# Shaping a minibinder against meiotic nuclear division protein 1 homolog

Target sequence: MSKRKGVSAEEKRTRMLELFYEKKEFFQLKDLEKIAPKEKGIIVNSVKDVLQSLVDDGLVDTDKIGTSMYFWSFPSKATNNRKRKLEETTNKYEGTSKKLKAITEELEQAKLNREESKERDDLLGQLIDLELERDELLKKCAEYEKNDPRIIQKIQAQLEVTLHYVN

Starting minibinder, 84 residues: MSREELERLYDEVARIPDPEAFARAAPALRERLEAVGGGDTSPDFGFALLILRRVEREPPTDPEEFGDFRDVLLNLLRRLIRAA

Modelled complex:
Amino acid sequence: MSKRKGVSAEEKRTRMLELFYEKKEFFQLKDLEKIAPKEKGIIVNSVKDVLQSLVDDGLVDTDKIGTSMYFWSFPSKATNNRKRKLEETTNKYEGTSKKLKAITEELEQAKLNREESKERDDLLGQLIDLELERDELLKKCAEYEKNDPRIIQKIQAQLEVTLHYVN
Amino acid sequence: MSREELERLYDEVARIPDPEAFARAAPALRERLEAVGGGDTSPDFGFALLILRRVEREPPTDPEEFGDFRDVLLNLLRRLIRAA
């Protein structure tokens, strides 16, 4: 048991975004310092730094009224951010799949020429690396889908097409 | 703050049908809201101005984003009308 294990920095960010999406309100920092500990278990001392990291990453919007800073993030921003990340990850997956196909084809030619060479060994290394990258990208796609069943359905269809093409 | 003008603003915002119309209307809506407020410092008034400035600066292109901004703006206007 880690009896004093706190919430990770990334989990705190996720919980704060949930708070913004659930409330659909504009907040000052002092509002978040009252609400976030009670509703999301984010210790008061972390609130400012977590909020700033979300602003820096463009996940929370901010602006001023007079001398006061206000912060907000509405539910559509969550959906659009996940959609954008899914698009980015899918594009990387497609690029990796294309490279994998090309290297697999080069390896087949090397087998036909029966060449035990540094070239063949280099291609095998690249194949292993790209397979690992593929698997990691698939995990990230699944993570971005958790809260949007329509995106899960789309990725599954696209993955099936891509896997058929690669294999 | 004029309740009647706030109600007219509310009705106009409620009739906005899409993101492009929102972007076109936002500058005029902001100017009218500023005129009605006359320097009002209430949080709801400030938030309504922030939404309109955000729409002017970075117009929504996505129906879901448009809906969020319009709905929050309508709710803020409703609260301002109640307080007027």

The site on meiotic nuclear division protein 1 homolog centred on a hydrophobic patch: I65, Y70 and W72 on strands, with F26 and F74 on loops. Around it lay charged and polar target residues, including K24, E25, D61, D63, S76 and N80.

The starting binder covered this patch with F47, L50 and I51 from helix 3 and F69 and V72 from helix 4, while its R57, D62, D68 and R79 made polar contacts at the rim. All structures and outcomes here were computed predictions, not measurements. Each variant carried swaps in the binder and was compared with the template, the best design up to that point.

## 1. F47W and D68H

Binder F47 rested against target F26 and Y70, while D68 lay against target F74 and hydrogen-bonded to the side chain and backbone of target S76. Swapping both greatly reduced predicted binding. No reliable pose emerged; the bulkier indole, the missing carboxylate or both may have been responsible.

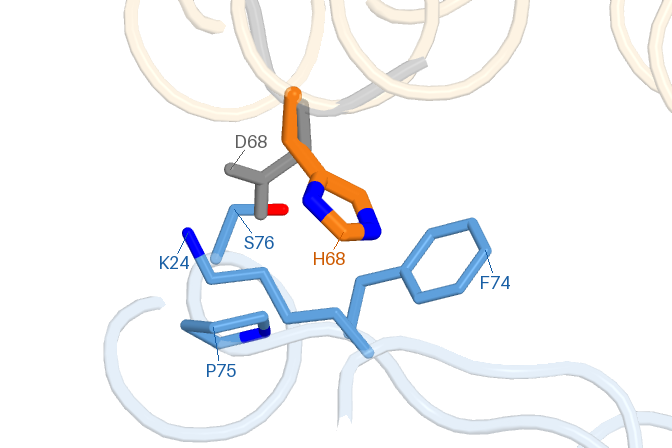
D68H overlaid on the template's pose near target K24, F74, P75 and S76, with the old side chain gray, the new one orange and target residues blue. In every panel, a dashed line is a polar contact in that particular model; the discussion ignores those that don't recur across predictions.

## 2. L50K, D68N and V72L

Binder L50 sat among target F26, I65 and W72, and both D68 and V72 touched target F74. The variant ranked lower, and its placement was uncertain. Burying a lysine in that hydrophobic patch seemed a likely cost, though its effect could not be separated from the others.

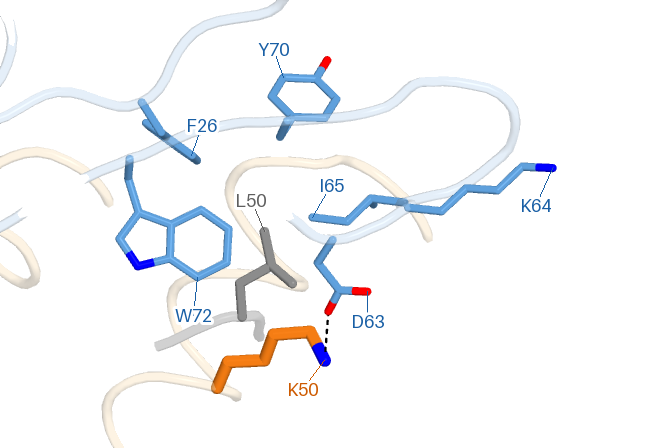
L50K with target F26, I65, Y70 and W72.

## 3. D68L and L76V

These helix 4 swaps replaced D68, the partner of target S76, and L76, which had no consistent target contact. Computed binding went down, leaving no dependable pose. A leucine side chain cannot accept the aspartate's hydrogen bonds, which offered one possible explanation.

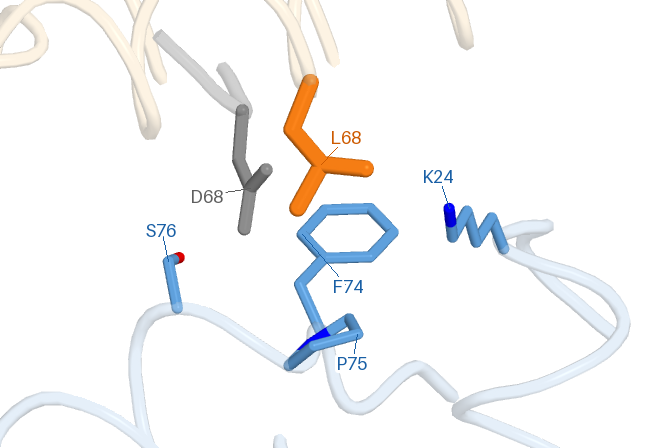
D68L beside target K24, F74, P75 and S76.

## 4. R24E, L50H and F69Q

Binder R24, on helix 2, made no lasting contact with the target, whereas L50 lay on the hydrophobic patch and F69 met target F74. Predicted binding was reduced. The complex was poorly defined, plausibly because polar side chains had replaced hydrophobic ones on both contacting helices.

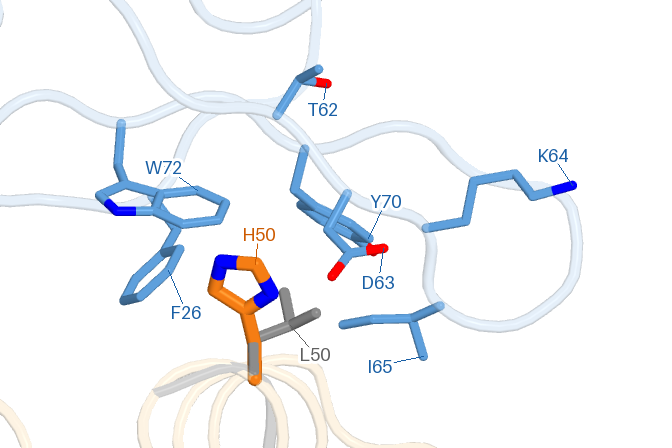
L50H overlaid on the template's pose, near target F26, I65, Y70 and W72.

## 5. G46Q, L50R and L73I

Binder G46 only grazed target I65, L50 was a helical turn away on the patch, and L73 had no regular target partner. This combination ranked lower and could not be placed with confidence. Lysine, histidine and arginine at position 50 had now all accompanied losses, suggesting a preference for a nonpolar residue, although none was tested alone.

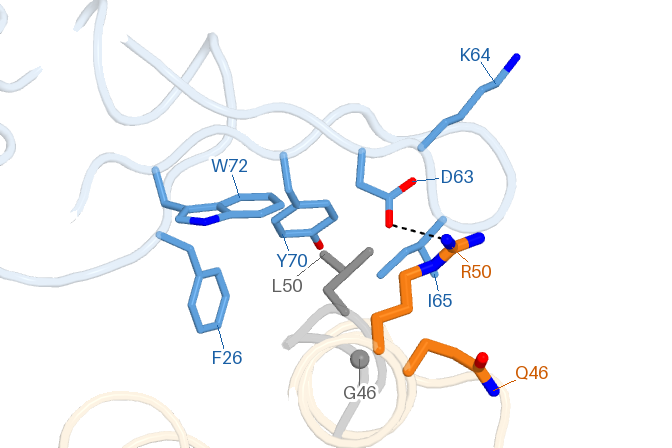
L50R and G46Q near target F26, I65, Y70 and W72.

## 6. E65H

On helix 4, E65 made only glancing contact with target S76 and N80. Histidine alone brought computed binding down. With no trustworthy pose and so little contact beforehand, the structure did not explain why.

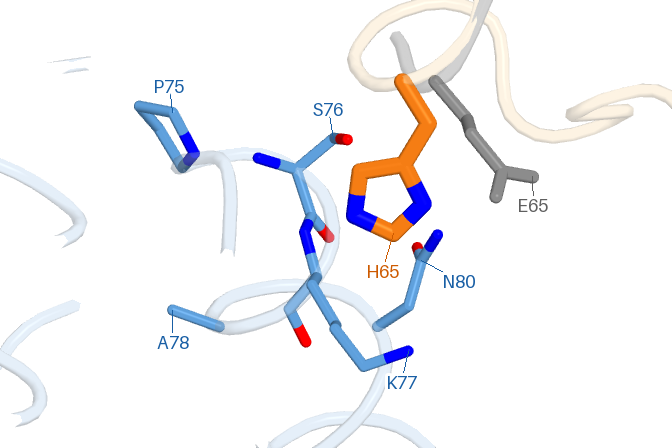
E65H overlaid on the template's pose, near target S76, K77 and N80.

## 7. D68W

Here only D68 changed, at its station against target F74 and S76. The tryptophan variant ranked lower and had no well-defined docking position. Histidine, asparagine and leucine had also appeared here in lower-ranking variants, consistent with a site suited to a small, negatively charged hydrogen-bond acceptor.

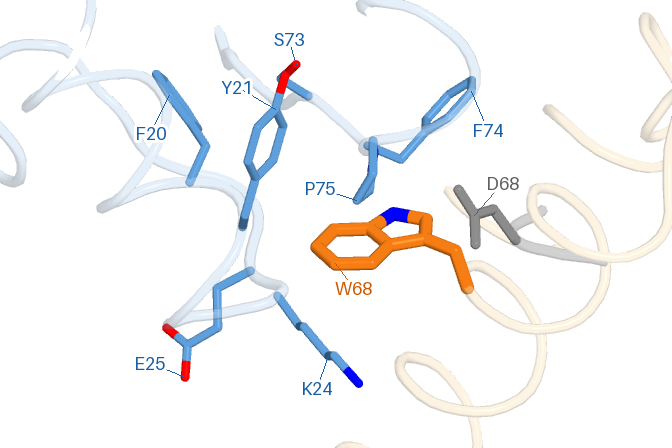
D68W with target F20, Y21, K24 and F74.

## 8. F47I and D62N

Binder F47 contacted target F26 and Y70, and the loop residue D62 hydrogen-bonded to target N80. Predicted binding was greatly improved, and this variant became the template.

I47 kept the phenylalanine's partners and also reached target I65. N62 preserved the bond to target N80, while the salt bridge from binder R79 to target E25 disappeared. The branched isoleucine may have fitted the patch better, or the neutral amide may have been cheaper to desolvate; neither swap was isolated.

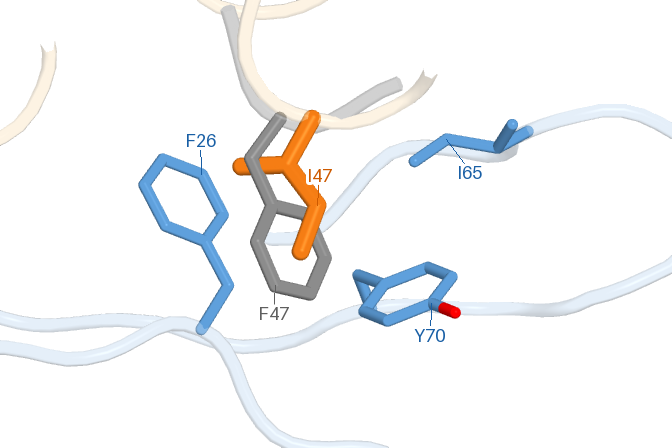
F47I against target F26, I65 and Y70.

## 9. E65H

In the new template, E65 still just brushed target S76 and N80. Computed binding fell sharply with the swap, even though H65 now leaned on target S76. Since histidine had lost ground in both backgrounds, the glutamate's charge may have mattered, perhaps through longer-range attraction to target lysines such as K77.

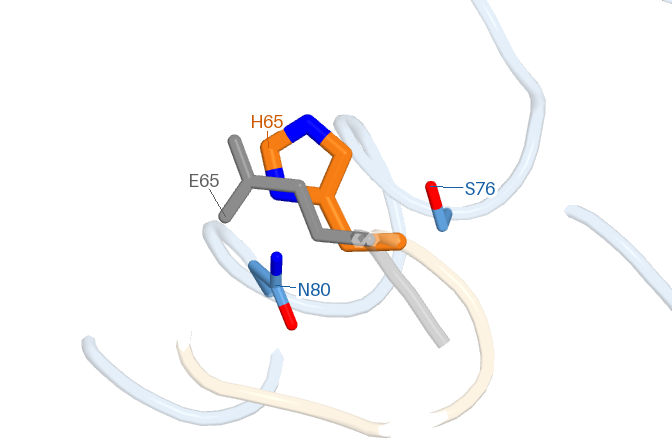
E65H beside target S76 and N80.

## 10. I47D

Binder I47 nestled among target F26, I65 and Y70. With aspartate there, the design ranked far lower. No convincing pose remained, probably because a carboxylate would have to shed its water against a largely nonpolar surface with no compensating charge.

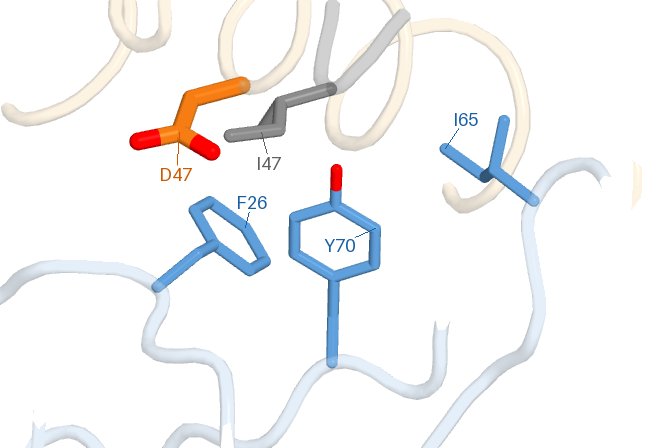
I47D with target F26, I65 and Y70.

## 11. I47T, E64D and D71L

Besides I47 on the patch, this variant changed E64, which formed a salt bridge with target K83, and D71, which lightly touched target K24. Predicted binding was strongly reduced, and the pose was unreliable. Threonine offers less hydrophobic surface, aspartate has a shorter reach and leucine carries no charge, so any of them could have contributed.

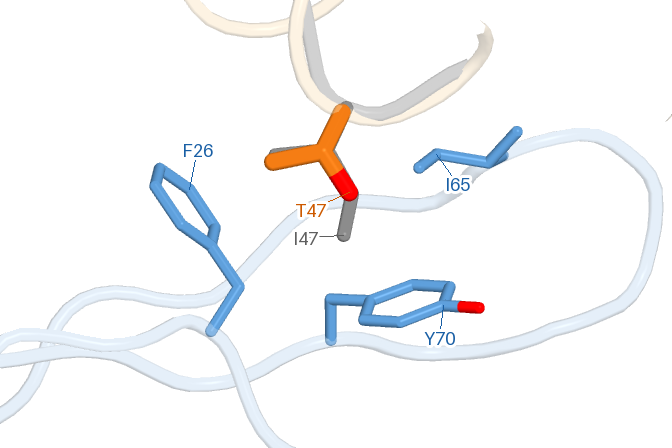
I47T overlaid on the template's pose, near target F26, I65 and Y70.

## 12. F69Y

On helix 4, F69 lay against target F74. Adding a hydroxyl raised computed binding, and Y69 joined I47 and N62 in the template.

The tyrosine retained target F74, and it both touched and hydrogen-bonded to target W72. Elsewhere, binder D68 stopped packing against target K24, and binder R54 came near the like-charged target K77. The gain probably came from keeping the aromatic ring while offering the indole NH a polar partner.

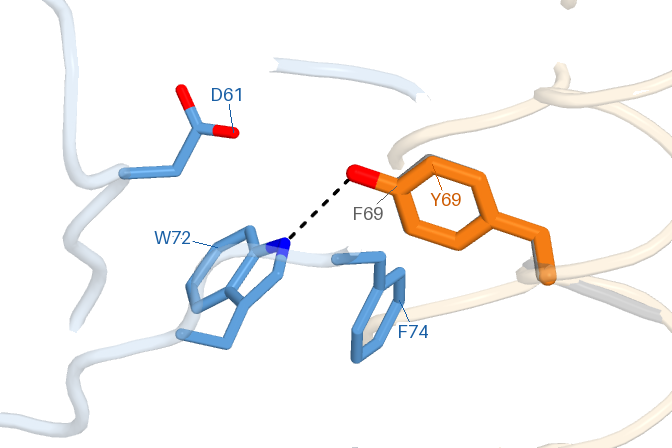
F69Y with target D61, W72 and F74.

## 13. G46H, I47F and R57H

Along helix 3, G46 skimmed target I65, I47 contacted target F26, I65 and Y70, and R57 formed a salt bridge with target D63. The variant ranked far lower.

H46 scarcely reached target I65, F47 held only target F26, and H57 had no stable partner. Binder L50 also lost target W72, and binder V72 lost target F26. The missing salt bridge and thinner packing could each have contributed.

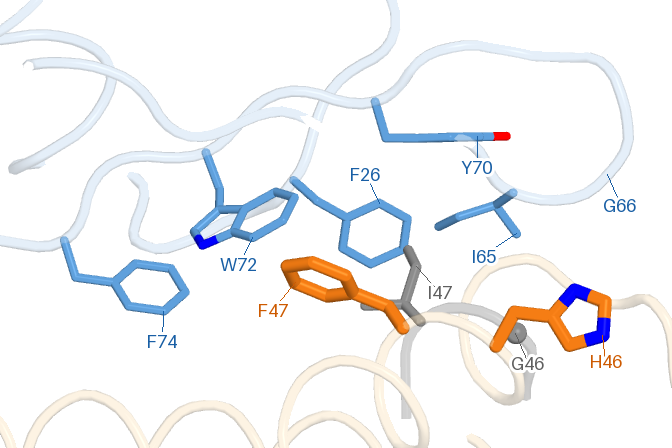
I47F and G46H near target F26, I65, Y70 and W72.

## 14. G46N, I51M and R54S

Binder G46 was at the edge of target I65, I51 rested on target F26, and R54 paired with target D61 close to target K77. Computed binding dropped steeply.

N46 packed against target I65, M51 kept target F26, and S54 met target W72. Binder L49 and L50 gained packing, while I47 lost target I65 and Y69 no longer packed against target W72. With the arginine's salt bridge gone, binder E58 sat near target D61, and that switch from attraction to repulsion may have outweighed the new contacts.

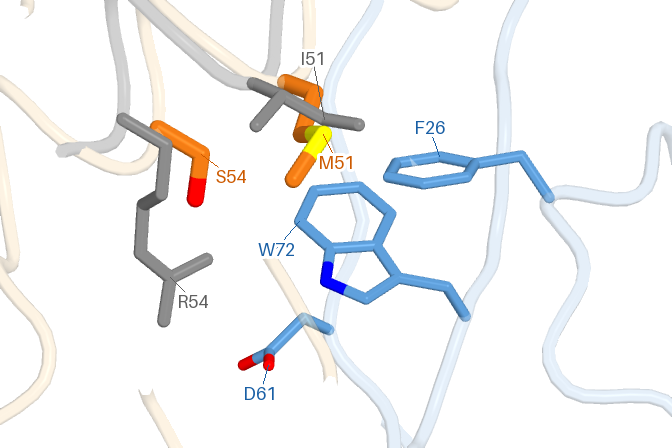
R54S and I51M with target F26, D61 and W72.

## 15. G46H, I47F and L76V

Binder G46 again started with a marginal contact to target I65, I47 lay among target F26, I65 and Y70, and L76 had no steady partner. Predicted binding improved, and all three swaps entered the template.

H46 lay against target I65 and Y70 and hydrogen-bonded to the latter. F47 engaged target F26, W72 and F74, while V76 just grazed target F26. Binder P43 gained target F26 and Y70, and L49 gained target I65, as L50 and I51 left target F26 and L50 also left target W72.

Variant 13 had put the same pair at 46 and 47 into the same template, so the difference lay in keeping R57, introducing V76, or both. Perhaps the smaller valine let helix 3 settle differently on the patch.

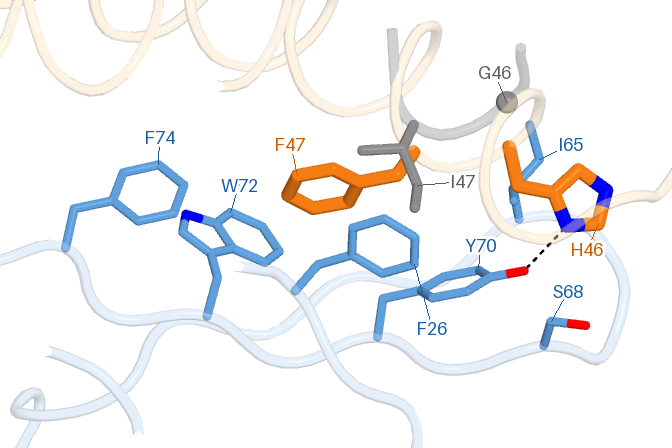
I47F and G46H with target F26, I65, Y70, W72 and F74.

## 16. R53Q and V72T

Binder R53 formed a salt bridge with target D63 and a hydrogen bond to the backbone of target K64, while V72 touched target K24 and F74. The pair of swaps ranked lower.

Q53 kept the backbone bond but offered target D63 only a hydrogen bond, and T72 retained just target F74. Packing shifted too: binder P43 lost its contacts and F47 lost target W72, while L50 and I51 returned to target F26. Weaker charge pairing or a hydroxyl in a hydrophobic contact may have been to blame.

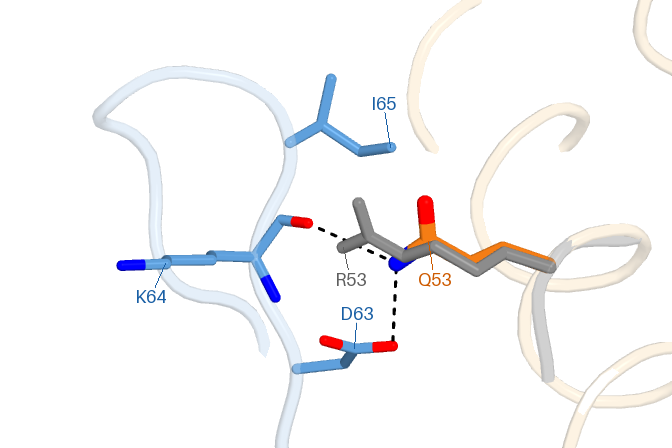
R53Q near target D63, K64 and I65, with the template overlaid on the variant's pose.

## 17. V76I and R79K

On helix 4, V76 lightly touched target F26 and R79 formed a salt bridge with target E25. These conservative swaps greatly reduced predicted binding.

Neither new residue held a target contact. Binder P43 again came off the patch, F47 traded target W72 for Y70, and L50 and I51 regained target F26. The shorter lysine may have failed to reach its partner, or the larger isoleucine may have disturbed the seating of helix 3.

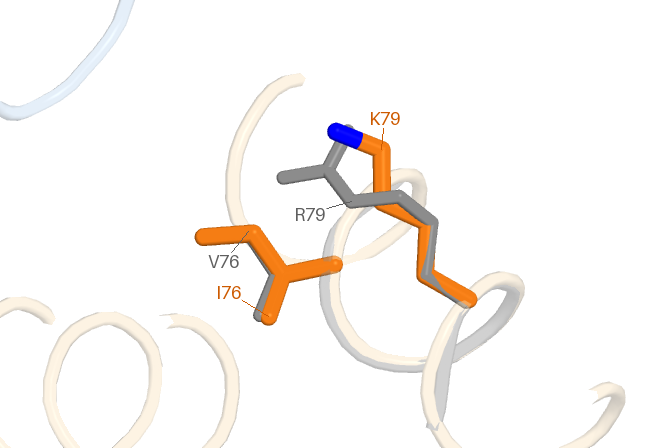
R79K and V76I, with the template overlaid on the variant's pose and no target residue close enough to draw.

## 18. R53N

This swap changed only R53, the partner of target D63 and the K64 backbone. Predicted binding was essentially unchanged, and the template was kept. N53 made no persistent target contact, so the arginine's interactions apparently added little net benefit. That cast suspicion on V72T in variant 16, although glutamine and asparagine need not behave alike.

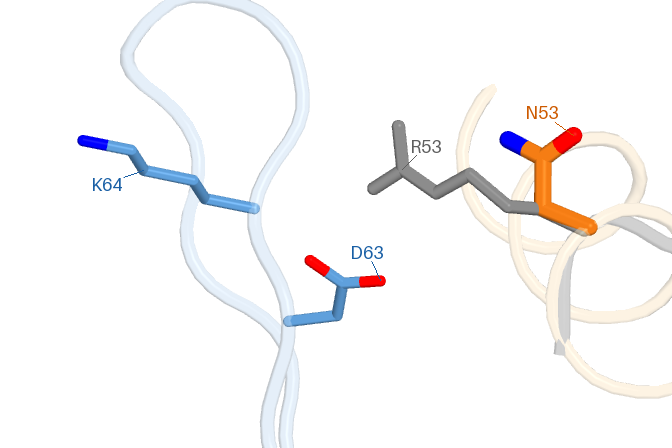
R53N beside target D63 and K64.

## The resulting design

The best design was variant 15, which ranked far higher than the start and had a confidently predicted interface. It carried G46H, D62N, F69Y and L76V, with position 47 back at phenylalanine.

Final sequence: MSREELERLYDEVARIPDPEAFARAAPALRERLEAVGGGDTSPDFHFALLILRRVEREPPTNPEEFGDYRDVLLNVLRRLIRAA

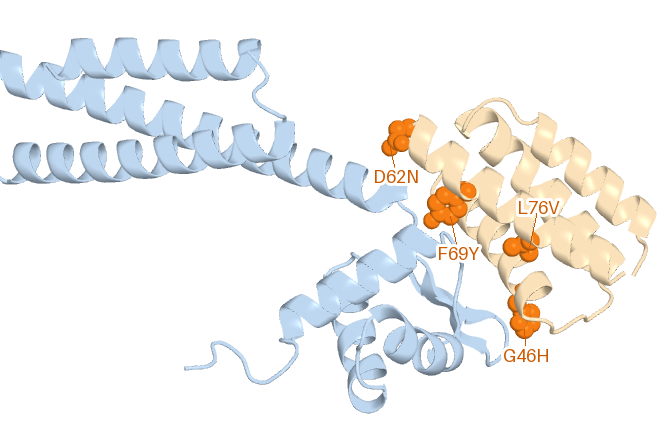
The whole final complex, with the target pale blue, the binder pale orange and side chains that differ from the start shown as orange spheres.

## What this target wants from a binder

The predictions favored hydrophobic coverage of target F26, I65, Y70, W72 and F74. Binder helix 3 supplied P43, L49, L50 and, depending on its surroundings, isoleucine or phenylalanine at 47, while helix 4 added V72. Rings that could also hydrogen-bond suited this surface: binder Y69 toward target W72, an improvement on its own, and H46 toward target Y70, favored only together with F47 and V76.

At the rim, the preferred binder kept an aspartate at 68 for target S76 and K24, a glutamate at 65, and an asparagine at 62 for target N80. Its R54, D71 and R79 paired with target D61, K24 and E25, respectively. None of those salt bridges was tested alone, and the one from R53 proved dispensable in the model.

The predictions argued most directly against aspartate at 47, histidine at 65 and tryptophan at 68. Combined swaps also cautioned against polar or charged residues at 50, threonine at 47 or 72, and giving up the arginines at 54, 57 or 79.